Tuning an antibody Fv against a bacterial mRNA interferase

The target is a bacterial mRNA interferase, a type of enzyme that cleaves messenger RNA.

Its sequence, which may be one domain of the protein, is: MTTPKQGDIYLVVLDPTIGTEMAKTRPGVIISNDHANKGSNRVSIVPITSSNVVKVYPFEVFLPAKSESSLTCDSKIACDQVRSIDKRRLLKKLGSVSYDTMEGIKAALRLHFAL

The binder is an antibody Fv with a heavy chain (HC) and a light chain (LC), and it starts as: VH: EVQLQESGPGLVKPSQSLSLTCTVTGYSITSRYYWNWLRQLPGNKLEWMGYISYRGNTYYNPSLKRRISITRDTSKNQFFLQLNSVTTEDTATYYCARISYPLDSVLDYWGQGTSVTVSS VL: DIQMTQTTSSLSASLGDRVTISCRASQDIDIYLNWYQQKPDGTVKLLIYYMFVLQSGVPSRFSGSGSGTDYSLTISNLDQDDIATYFCQQGDGKPLTFGGGTKLEIK

Here is the predicted structure of the unmutated complex.
Amino acid sequence: MTTPKQGDIYLVVLDPTIGTEMAKTRPGVIISNDHANKGSNRVSIVPITSSNVVKVYPFEVFLPAKSESSLTCDSKIACDQVRSIDKRRLLKKLGSVSYDTMEGIKAALRLHFAL
Amino acid sequence: EVQLQESGPGLVKPSQSLSLTCTVTGYSITSRYYWNWLRQLPGNKLEWMGYISYRGNTYYNPSLKRRISITRDTSKNQFFLQLNSVTTEDTATYYCARISYPLDSVLDYWGQGTSVTVSS
Amino acid sequence: DIQMTQTTSSLSASLGDRVTISCRASQDIDIYLNWYQQKPDGTVKLLIYYMFVLQSGVPSRFSGSGSGTDYSLTISNLDQDDIATYFCQQGDGKPLTFGGGTKLEIK
């Protein structure tokens, strides 16, 4: 497997999970920086859902169908659902977000973490 | 490459038990994944019947109530369907298929299917 | 149980056409919608999983999409080998459930 890069979209195994944690196998965006991505067995991700995409909270980023990847449905990126995962949870690269989308993700993370 | 093949009697009398075998080659049924039975009833009605996991745990479709049993013989790399008290409504083409963890609920390899008729 | 509905049971089209097969879920199933092809001889193969991911070996003229609880399989540049019945299946909850199928015929 090639080294995951910030902004890459992967199909990610999230289970096991508890409660309101986003679960199952779903797309996610690599948010950890590339220095860390190269030097660690782990990456940090934020998951993607196509559920309830008409309601986009300040901690979420809307991702239109086919805008930046092979995702063929309107989606949102749940930046409040940050997760540090082992790279073995990454199954398949699905594409990458644009620079502008990655800047949106960074803004949502700053808001969520009060940074 | 993984292959699944169904075998068993093509004709079963009402009130008897239907017994089918799925023979798996190219992968050990105890290594990983979920090993499923499905059927296609008249009118293109595909019904998931249940599975036996690589650990031997079973999960059954509630619609089949307590008539279904899925078991395995790990030494022959086979798993089995038993459907009790069959009626003519159980006439179908039966398939075995695999769910590949971690792609939960995705049936990636199917057998060829075997036709079973329930009649006197 | 989650019900999957394919209201079109049969569809006729010409070679080279672009066709769209529809499927609706009785509730939100996120991306967990799979498509299967059943050839006339009864053999079944996975085409697309998780709404849009092509299974290995499936031609890129097959694609999937969705909006809300409505899902679509699109076949571009229709070929003779595409004569089959197409089923959607939800994988969000158990029991796994299938649509009633859409039979594709070439005129």

The site combines strand residues, including L11, V13, T25 to P27, T49, L91 and K92, with loops around K24, S50 and T72. Binder residues always carry HC or LC, and residues without a prefix belong to the target. Numbering is sequential along each chain. All structures and effects on binding here are computed predictions, not measurements.

Trial 1 makes the swaps LC D28Y and LC D30L in CDR-L1. LC D28 hydrogen-bonds to S51, while LC D30 forms a salt bridge with R26 and hydrogen bonds with T49 and S50. The pair is predicted to diminish binding sharply, so the starting design stays. No reliable pose emerges. Leucine cannot replace an aspartate's polar bonds, a likely cost, though either swap could be responsible.

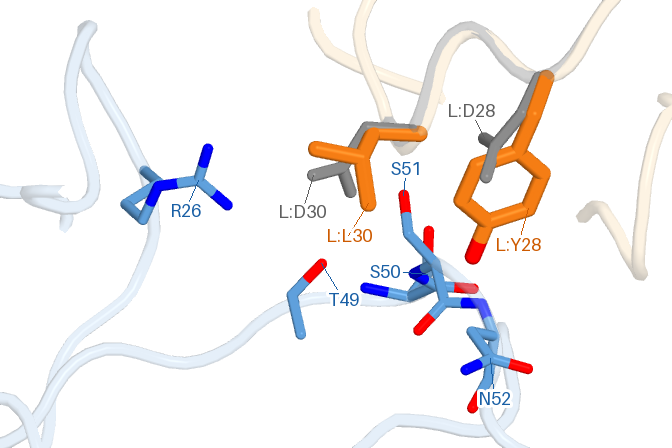
LC D28Y and LC D30L are laid onto the earlier pose near R26, T49, S50 and S51, with old side chains gray, new ones orange and target residues blue. Each close-up shows one of several predicted models, with close polar atoms joined by dashes; the text follows the consensus of the predictions, so the two can differ.

Trial 2 combines LC Y32N with LC F52L. LC Y32, in CDR-L1, lies against K24 and T25 and hydrogen-bonds to the T25 backbone, and LC F52, in CDR-L2, rests on L71 and T72. Predicted binding is greatly diminished, and the binder's placement becomes uncertain. Both swaps remove an aromatic ring, which may weaken two separate patches at once.

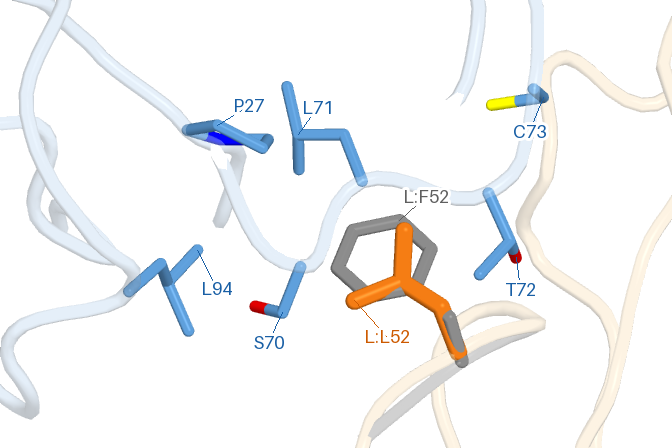
LC F52L is laid onto the earlier pose beside S70, L71 and T72.

Trial 3 tests LC D30Y alone, replacing the aspartate that engages R26, T49 and S50. This one swap is predicted to diminish binding severely. There is no dependable pose to inspect, but a bulky, neutral ring probably cannot stand in for a compact carboxylate among an arginine and two hydroxyl groups.

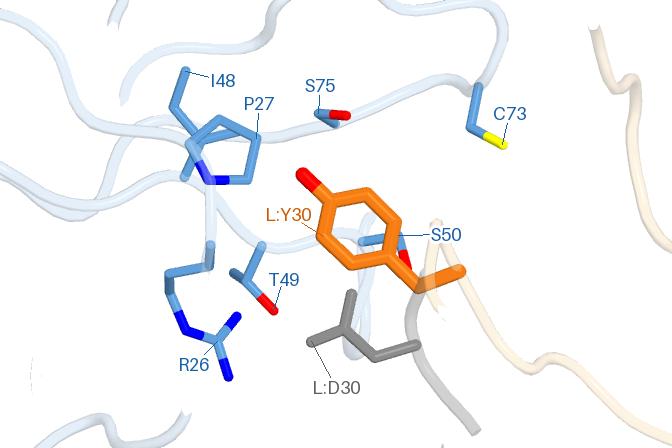
LC D30Y is shown with R26, P27, T49 and S50.

In trial 4, LC I31T accompanies the framework swap LC Y49W. LC I31 sits against P27, whereas LC Y49 only grazes L11. Together they are predicted to diminish binding greatly, leaving the pose unresolved. Threonine may cover the nonpolar proline poorly, or tryptophan may crowd its neighbours.

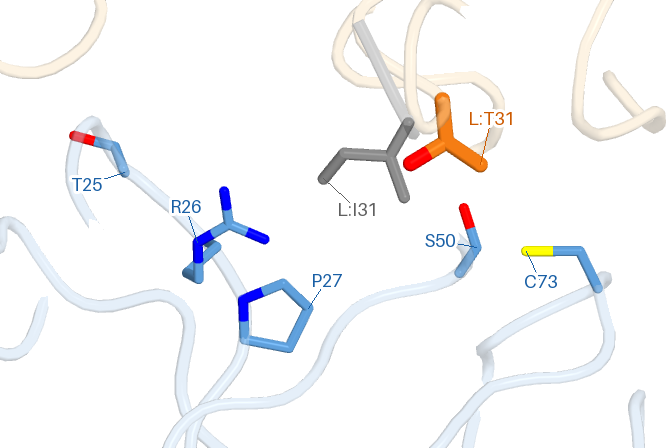
LC I31T appears near T25, R26 and P27.

Trial 5 isolates LC Y32N, removing the tyrosine that contacts K24 and T25. The prediction is strongly diminished binding, with no trustworthy pose. Asparagine can form hydrogen bonds, but it is probably too short to reach the T25 backbone while covering K24. This swap could explain trial 2 by itself, so that trial says little about LC F52L.

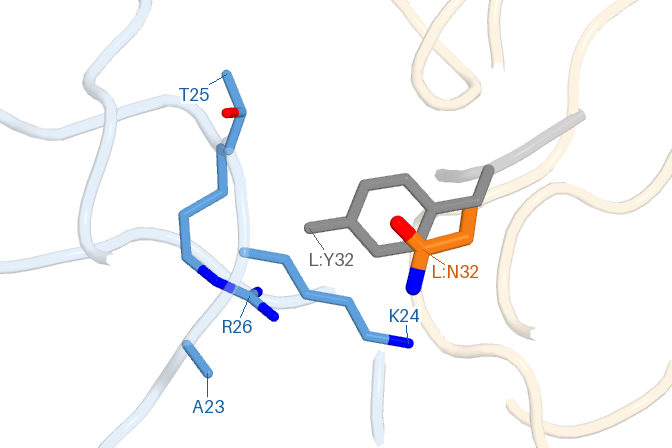
LC Y32N is shown beside A23, K24, T25 and R26.

Trial 6 makes HC S100D and HC P102L in CDR-H3. HC S100 has no lasting target contact, while HC P102 touches V13 and L91 and hydrogen-bonds through its backbone to T25. The pair is predicted to boost binding, and both swaps enter the best design so far. HC L102 keeps V13 and the backbone bond but not L91, and HC D100 finds no steady partner. These contacts do not explain the gain, which cannot be assigned to either swap.

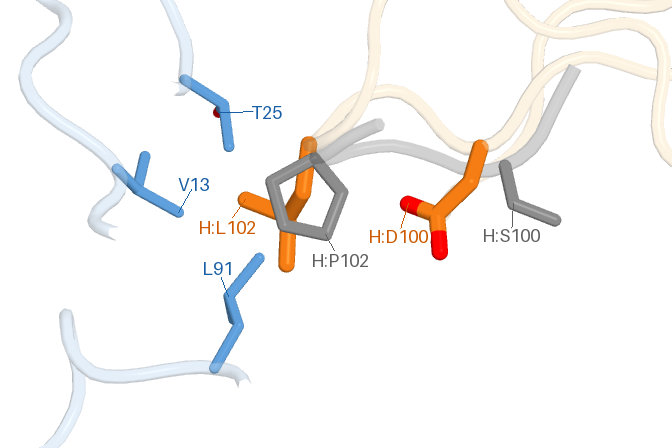
HC S100D and HC P102L are shown with V13, T25 and L91.

Trial 7 introduces LC D92R into this new design. LC D92, in CDR-L3, holds K24 through a salt bridge and a backbone hydrogen bond. Reversing the charge is predicted to diminish binding, and the swap is dropped. The arginine merely brushes K24 and S51, plausibly because the two positive side chains repel. K24 instead gains a salt bridge with HC D104 and a hydrogen bond with the LC G91 backbone, which may cushion the loss.

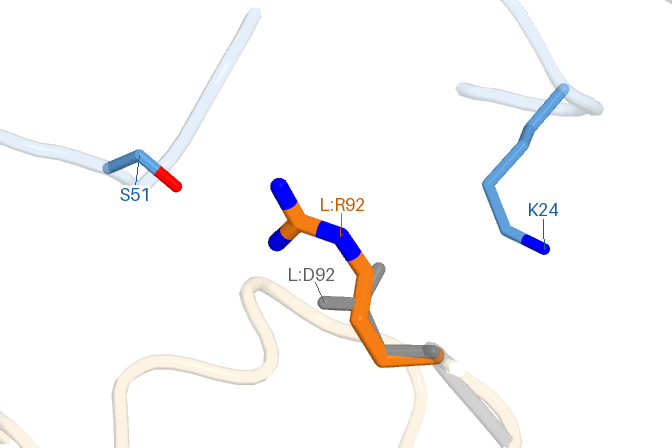
LC D92R appears with K24 and S51.

Trial 8 pairs LC F52L with LC D92S, changing the ring beside L71 and T72 and the acidic partner of K24. Relative to the best design so far, predicted binding is much diminished. The complex has no well-defined arrangement. Serine cannot form the salt bridge and leucine offers less surface than phenylalanine, so both may contribute.

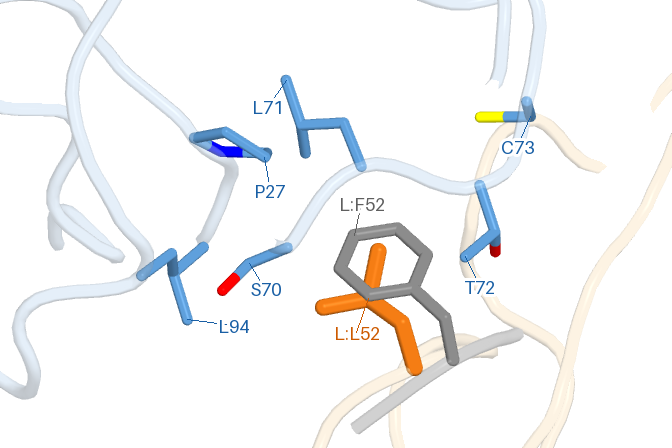
LC F52L is shown near S70, L71, T72 and L94.

Trial 9 applies HC L102Y and LC Y32G. The leucine contacts V13, the tyrosine lies along K24, and each hydrogen-bonds to T25, the leucine through its backbone. These swaps are predicted to diminish binding drastically, and the new contacts cannot be read reliably. Glycine removes the side chain that mattered in trial 5, so the effect of HC L102Y remains unknown.

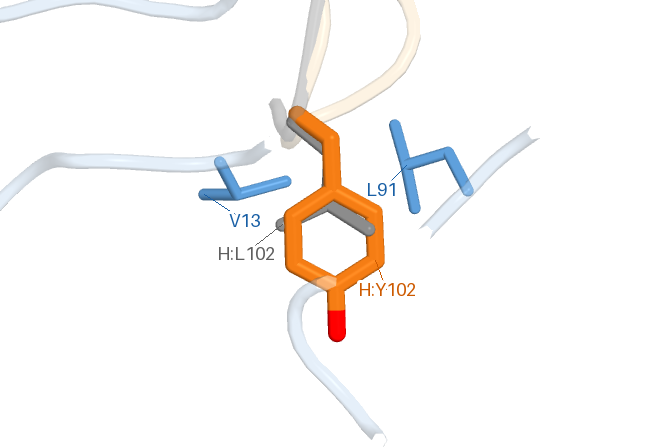
HC L102Y is laid onto the earlier pose next to V13 and L91.

Trial 10 makes LC D30H and LC I31V. At this stage LC D30 bonds to S51 as well as R26, T49 and S50, and LC I31 still meets P27. Binding is predicted to diminish steeply, with no settled pose. Like leucine and tyrosine, histidine lacks the negative charge that seems to suit R26, although the shorter valine may also cost some packing.

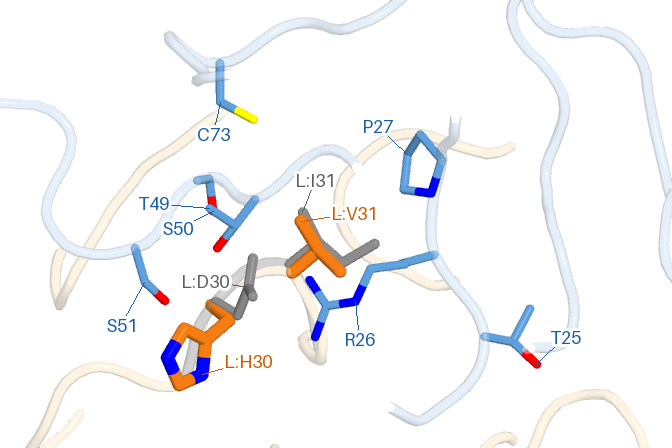
LC D30H and LC I31V are laid onto the earlier pose near R26, P27, T49 and S50.

Trial 11 tests LC V53I in CDR-L2, where the valine touches K92. The swap is predicted to boost binding and is carried forward. Isoleucine keeps K92 and also reaches L11 and L94, while neighbouring LC F52 picks up S70. The extra carbon probably fills space beside the two target leucines while preserving valine's branched shape.

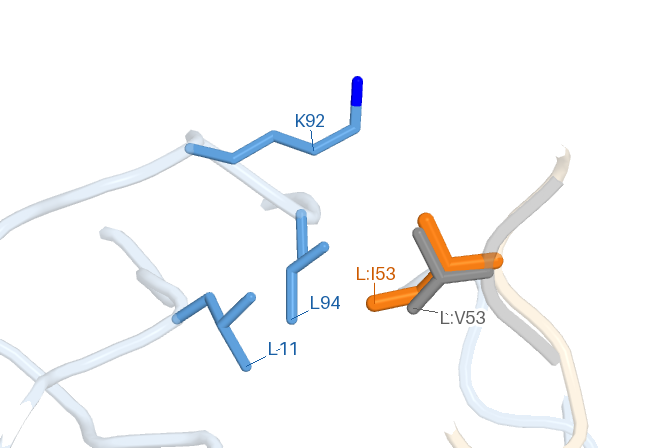
LC V53I is shown with L11, K92 and L94.

Trial 12 makes LC Y32L, replacing the tyrosine that covers K24 and bonds to the T25 backbone. It is predicted to diminish binding greatly. Leucine still touches K24, but the hydrogen bond is gone. LC D92 also loses its salt bridge, LC D30 loses a hydrogen bond to S50, and HC D104 approaches the like-charged D15. New packing of LC D30 against T49 and LC S67 against C73 does not compensate. The tyrosine seems to help align the surrounding interface in a way that nonpolar contact alone cannot.

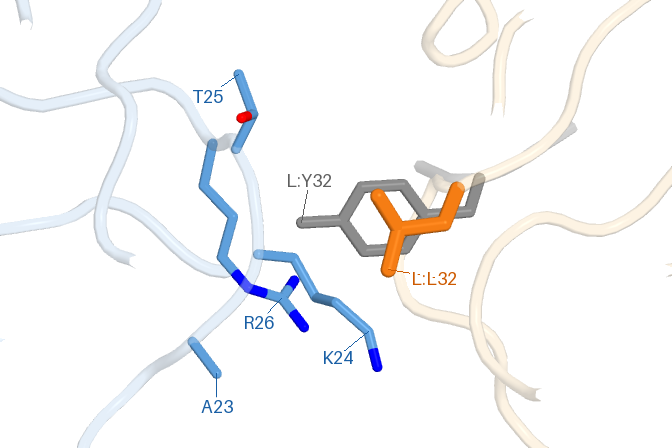
LC Y32L appears beside A23, K24, T25 and R26.

Trial 13 joins LC Y32N to LC Y50N. The first tyrosine engages K24 and T25, and the second, in CDR-L2, lies over L11 and T25. Predicted binding is again heavily diminished, and the binder cannot be placed with confidence. Because LC Y32N was already damaging alone, the result reveals little about LC position 50.

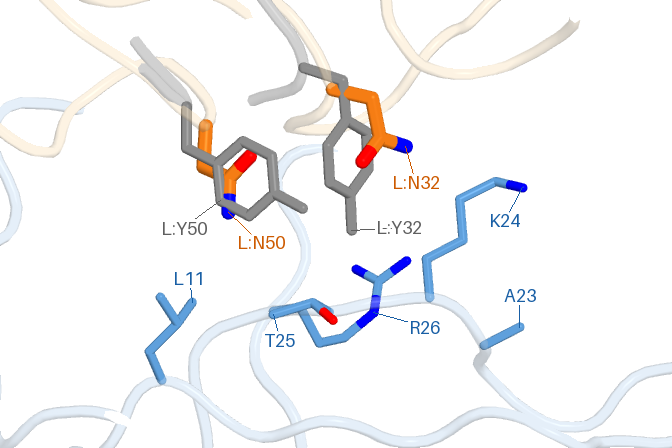
LC Y32N and LC Y50N are shown near L11, K24 and T25.

Trial 14 brings together HC L102F and LC G91H. HC L102 now touches both V13 and L91 and retains its backbone bond to T25, while LC G91, in CDR-L3, has no persistent target contact. The combination is predicted to diminish binding sharply. Yet phenylalanine keeps the same partners and histidine gains none, so the contacts leave the loss unexplained.

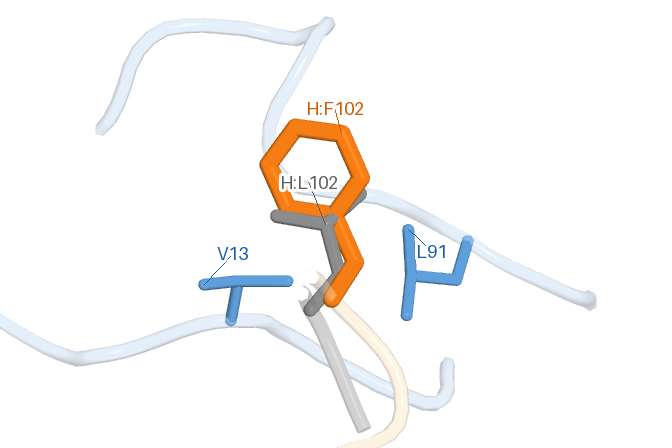
HC L102F appears with V13 and L91.

In trial 15, LC D28Y replaces the aspartate bonded to S51, and LC Y50D replaces the ring over L11 and T25. The two are predicted to diminish binding severely, and no clear pose results. A charge beside nonpolar L11 is probably unfavourable. However, LC D28Y also appeared in trial 1 and has not been separated from its companions.

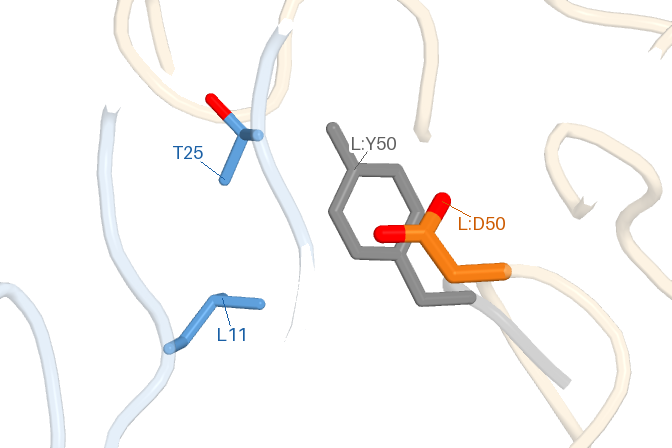
LC Y50D is shown beside L11 and T25.

Trial 16 makes HC L102I and LC F52G. The leucine rests against V13 and L91, and the phenylalanine now spans S70, L71, T72 and L94. Predicted binding diminishes by a wide margin. Isoleucine retains only the backbone bond to T25, and glycine scarcely reaches T72. Lost packing at both patches is the likely cause, in unknown proportions.

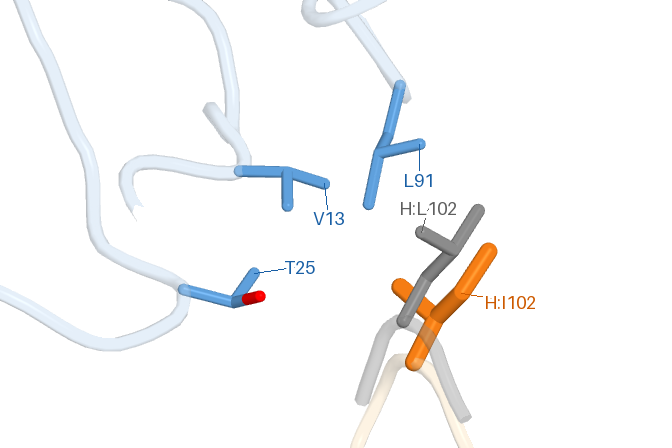
HC L102I is shown with V13, T25 and L91.

Trial 17 combines HC Y101D with LC Y50F. HC Y101, in CDR-H3, makes no stable target contact, and LC Y50 covers L11 and T25. The pair is predicted to boost binding, and both swaps are kept. Phenylalanine preserves the same contacts, suggesting that the hydroxyl is dispensable here, while HC D101 has no regular partner. The contacts show neither why the design improves nor which swap is responsible.

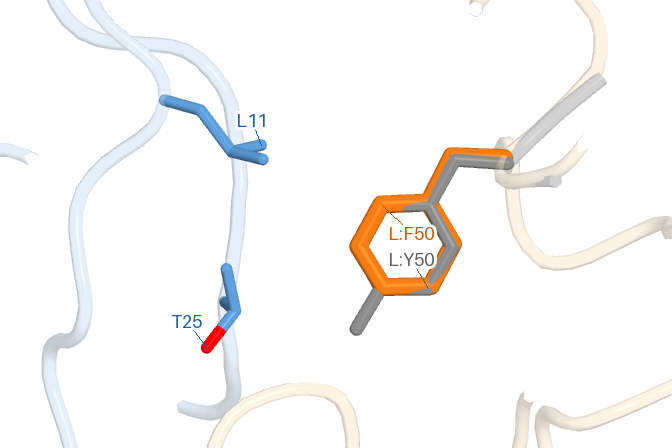
LC Y50F appears next to L11 and T25.

The best design overall comes from trial 17 and carries HC S100D, HC Y101D, HC P102L, LC Y50F and LC V53I. Together these are predicted to boost binding greatly over the start, with a confidently modelled interface.

Its sequence is: VH: EVQLQESGPGLVKPSQSLSLTCTVTGYSITSRYYWNWLRQLPGNKLEWMGYISYRGNTYYNPSLKRRISITRDTSKNQFFLQLNSVTTEDTATYYCARIDDLLDSVLDYWGQGTSVTVSS VL: DIQMTQTTSSLSASLGDRVTISCRASQDIDIYLNWYQQKPDGTVKLLIYFMFILQSGVPSRFSGSGSGTDYSLTISNLDQDDIATYFCQQGDGKPLTFGGGTKLEIK

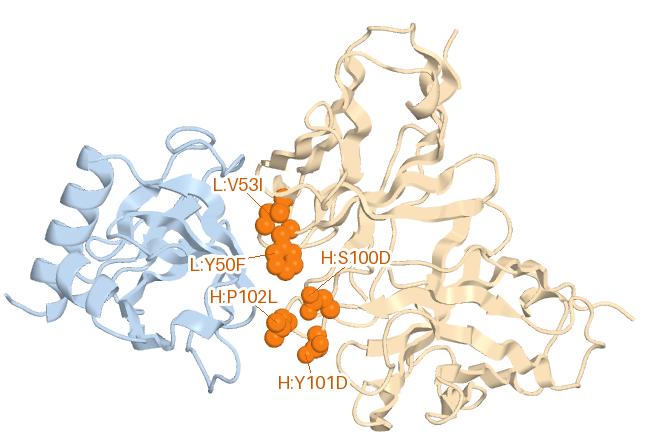
The whole final complex shows the target in pale blue and the binder in pale orange, with side chains that differ from the start as orange spheres.

Against this target, the predictions favor an interface carried mainly by the light chain. The clearest preferences come from single swaps: aspartate at LC 30 for R26 and the hydroxyls of T49 to S51, tyrosine at LC 32 to cover K24 and reach the T25 backbone, aspartate over arginine at LC 92 for K24, and isoleucine over valine at LC 53 for L11, K92 and L94.

Paired swaps give weaker support for aspartate at LC 28 beside S51, isoleucine at LC 31 against P27, an aromatic ring at LC 50 over L11, phenylalanine at LC 52 along S70 to T72, and leucine at HC 102 against V13 and L91. Aspartates at HC 100 and HC 101 accompany gains but have no demonstrated role. The predictions argue against removing the acids that face R26 and K24, shrinking the aromatic side chains at the interface, or keeping a nonpolar contact at LC 32 while giving up its hydrogen bond.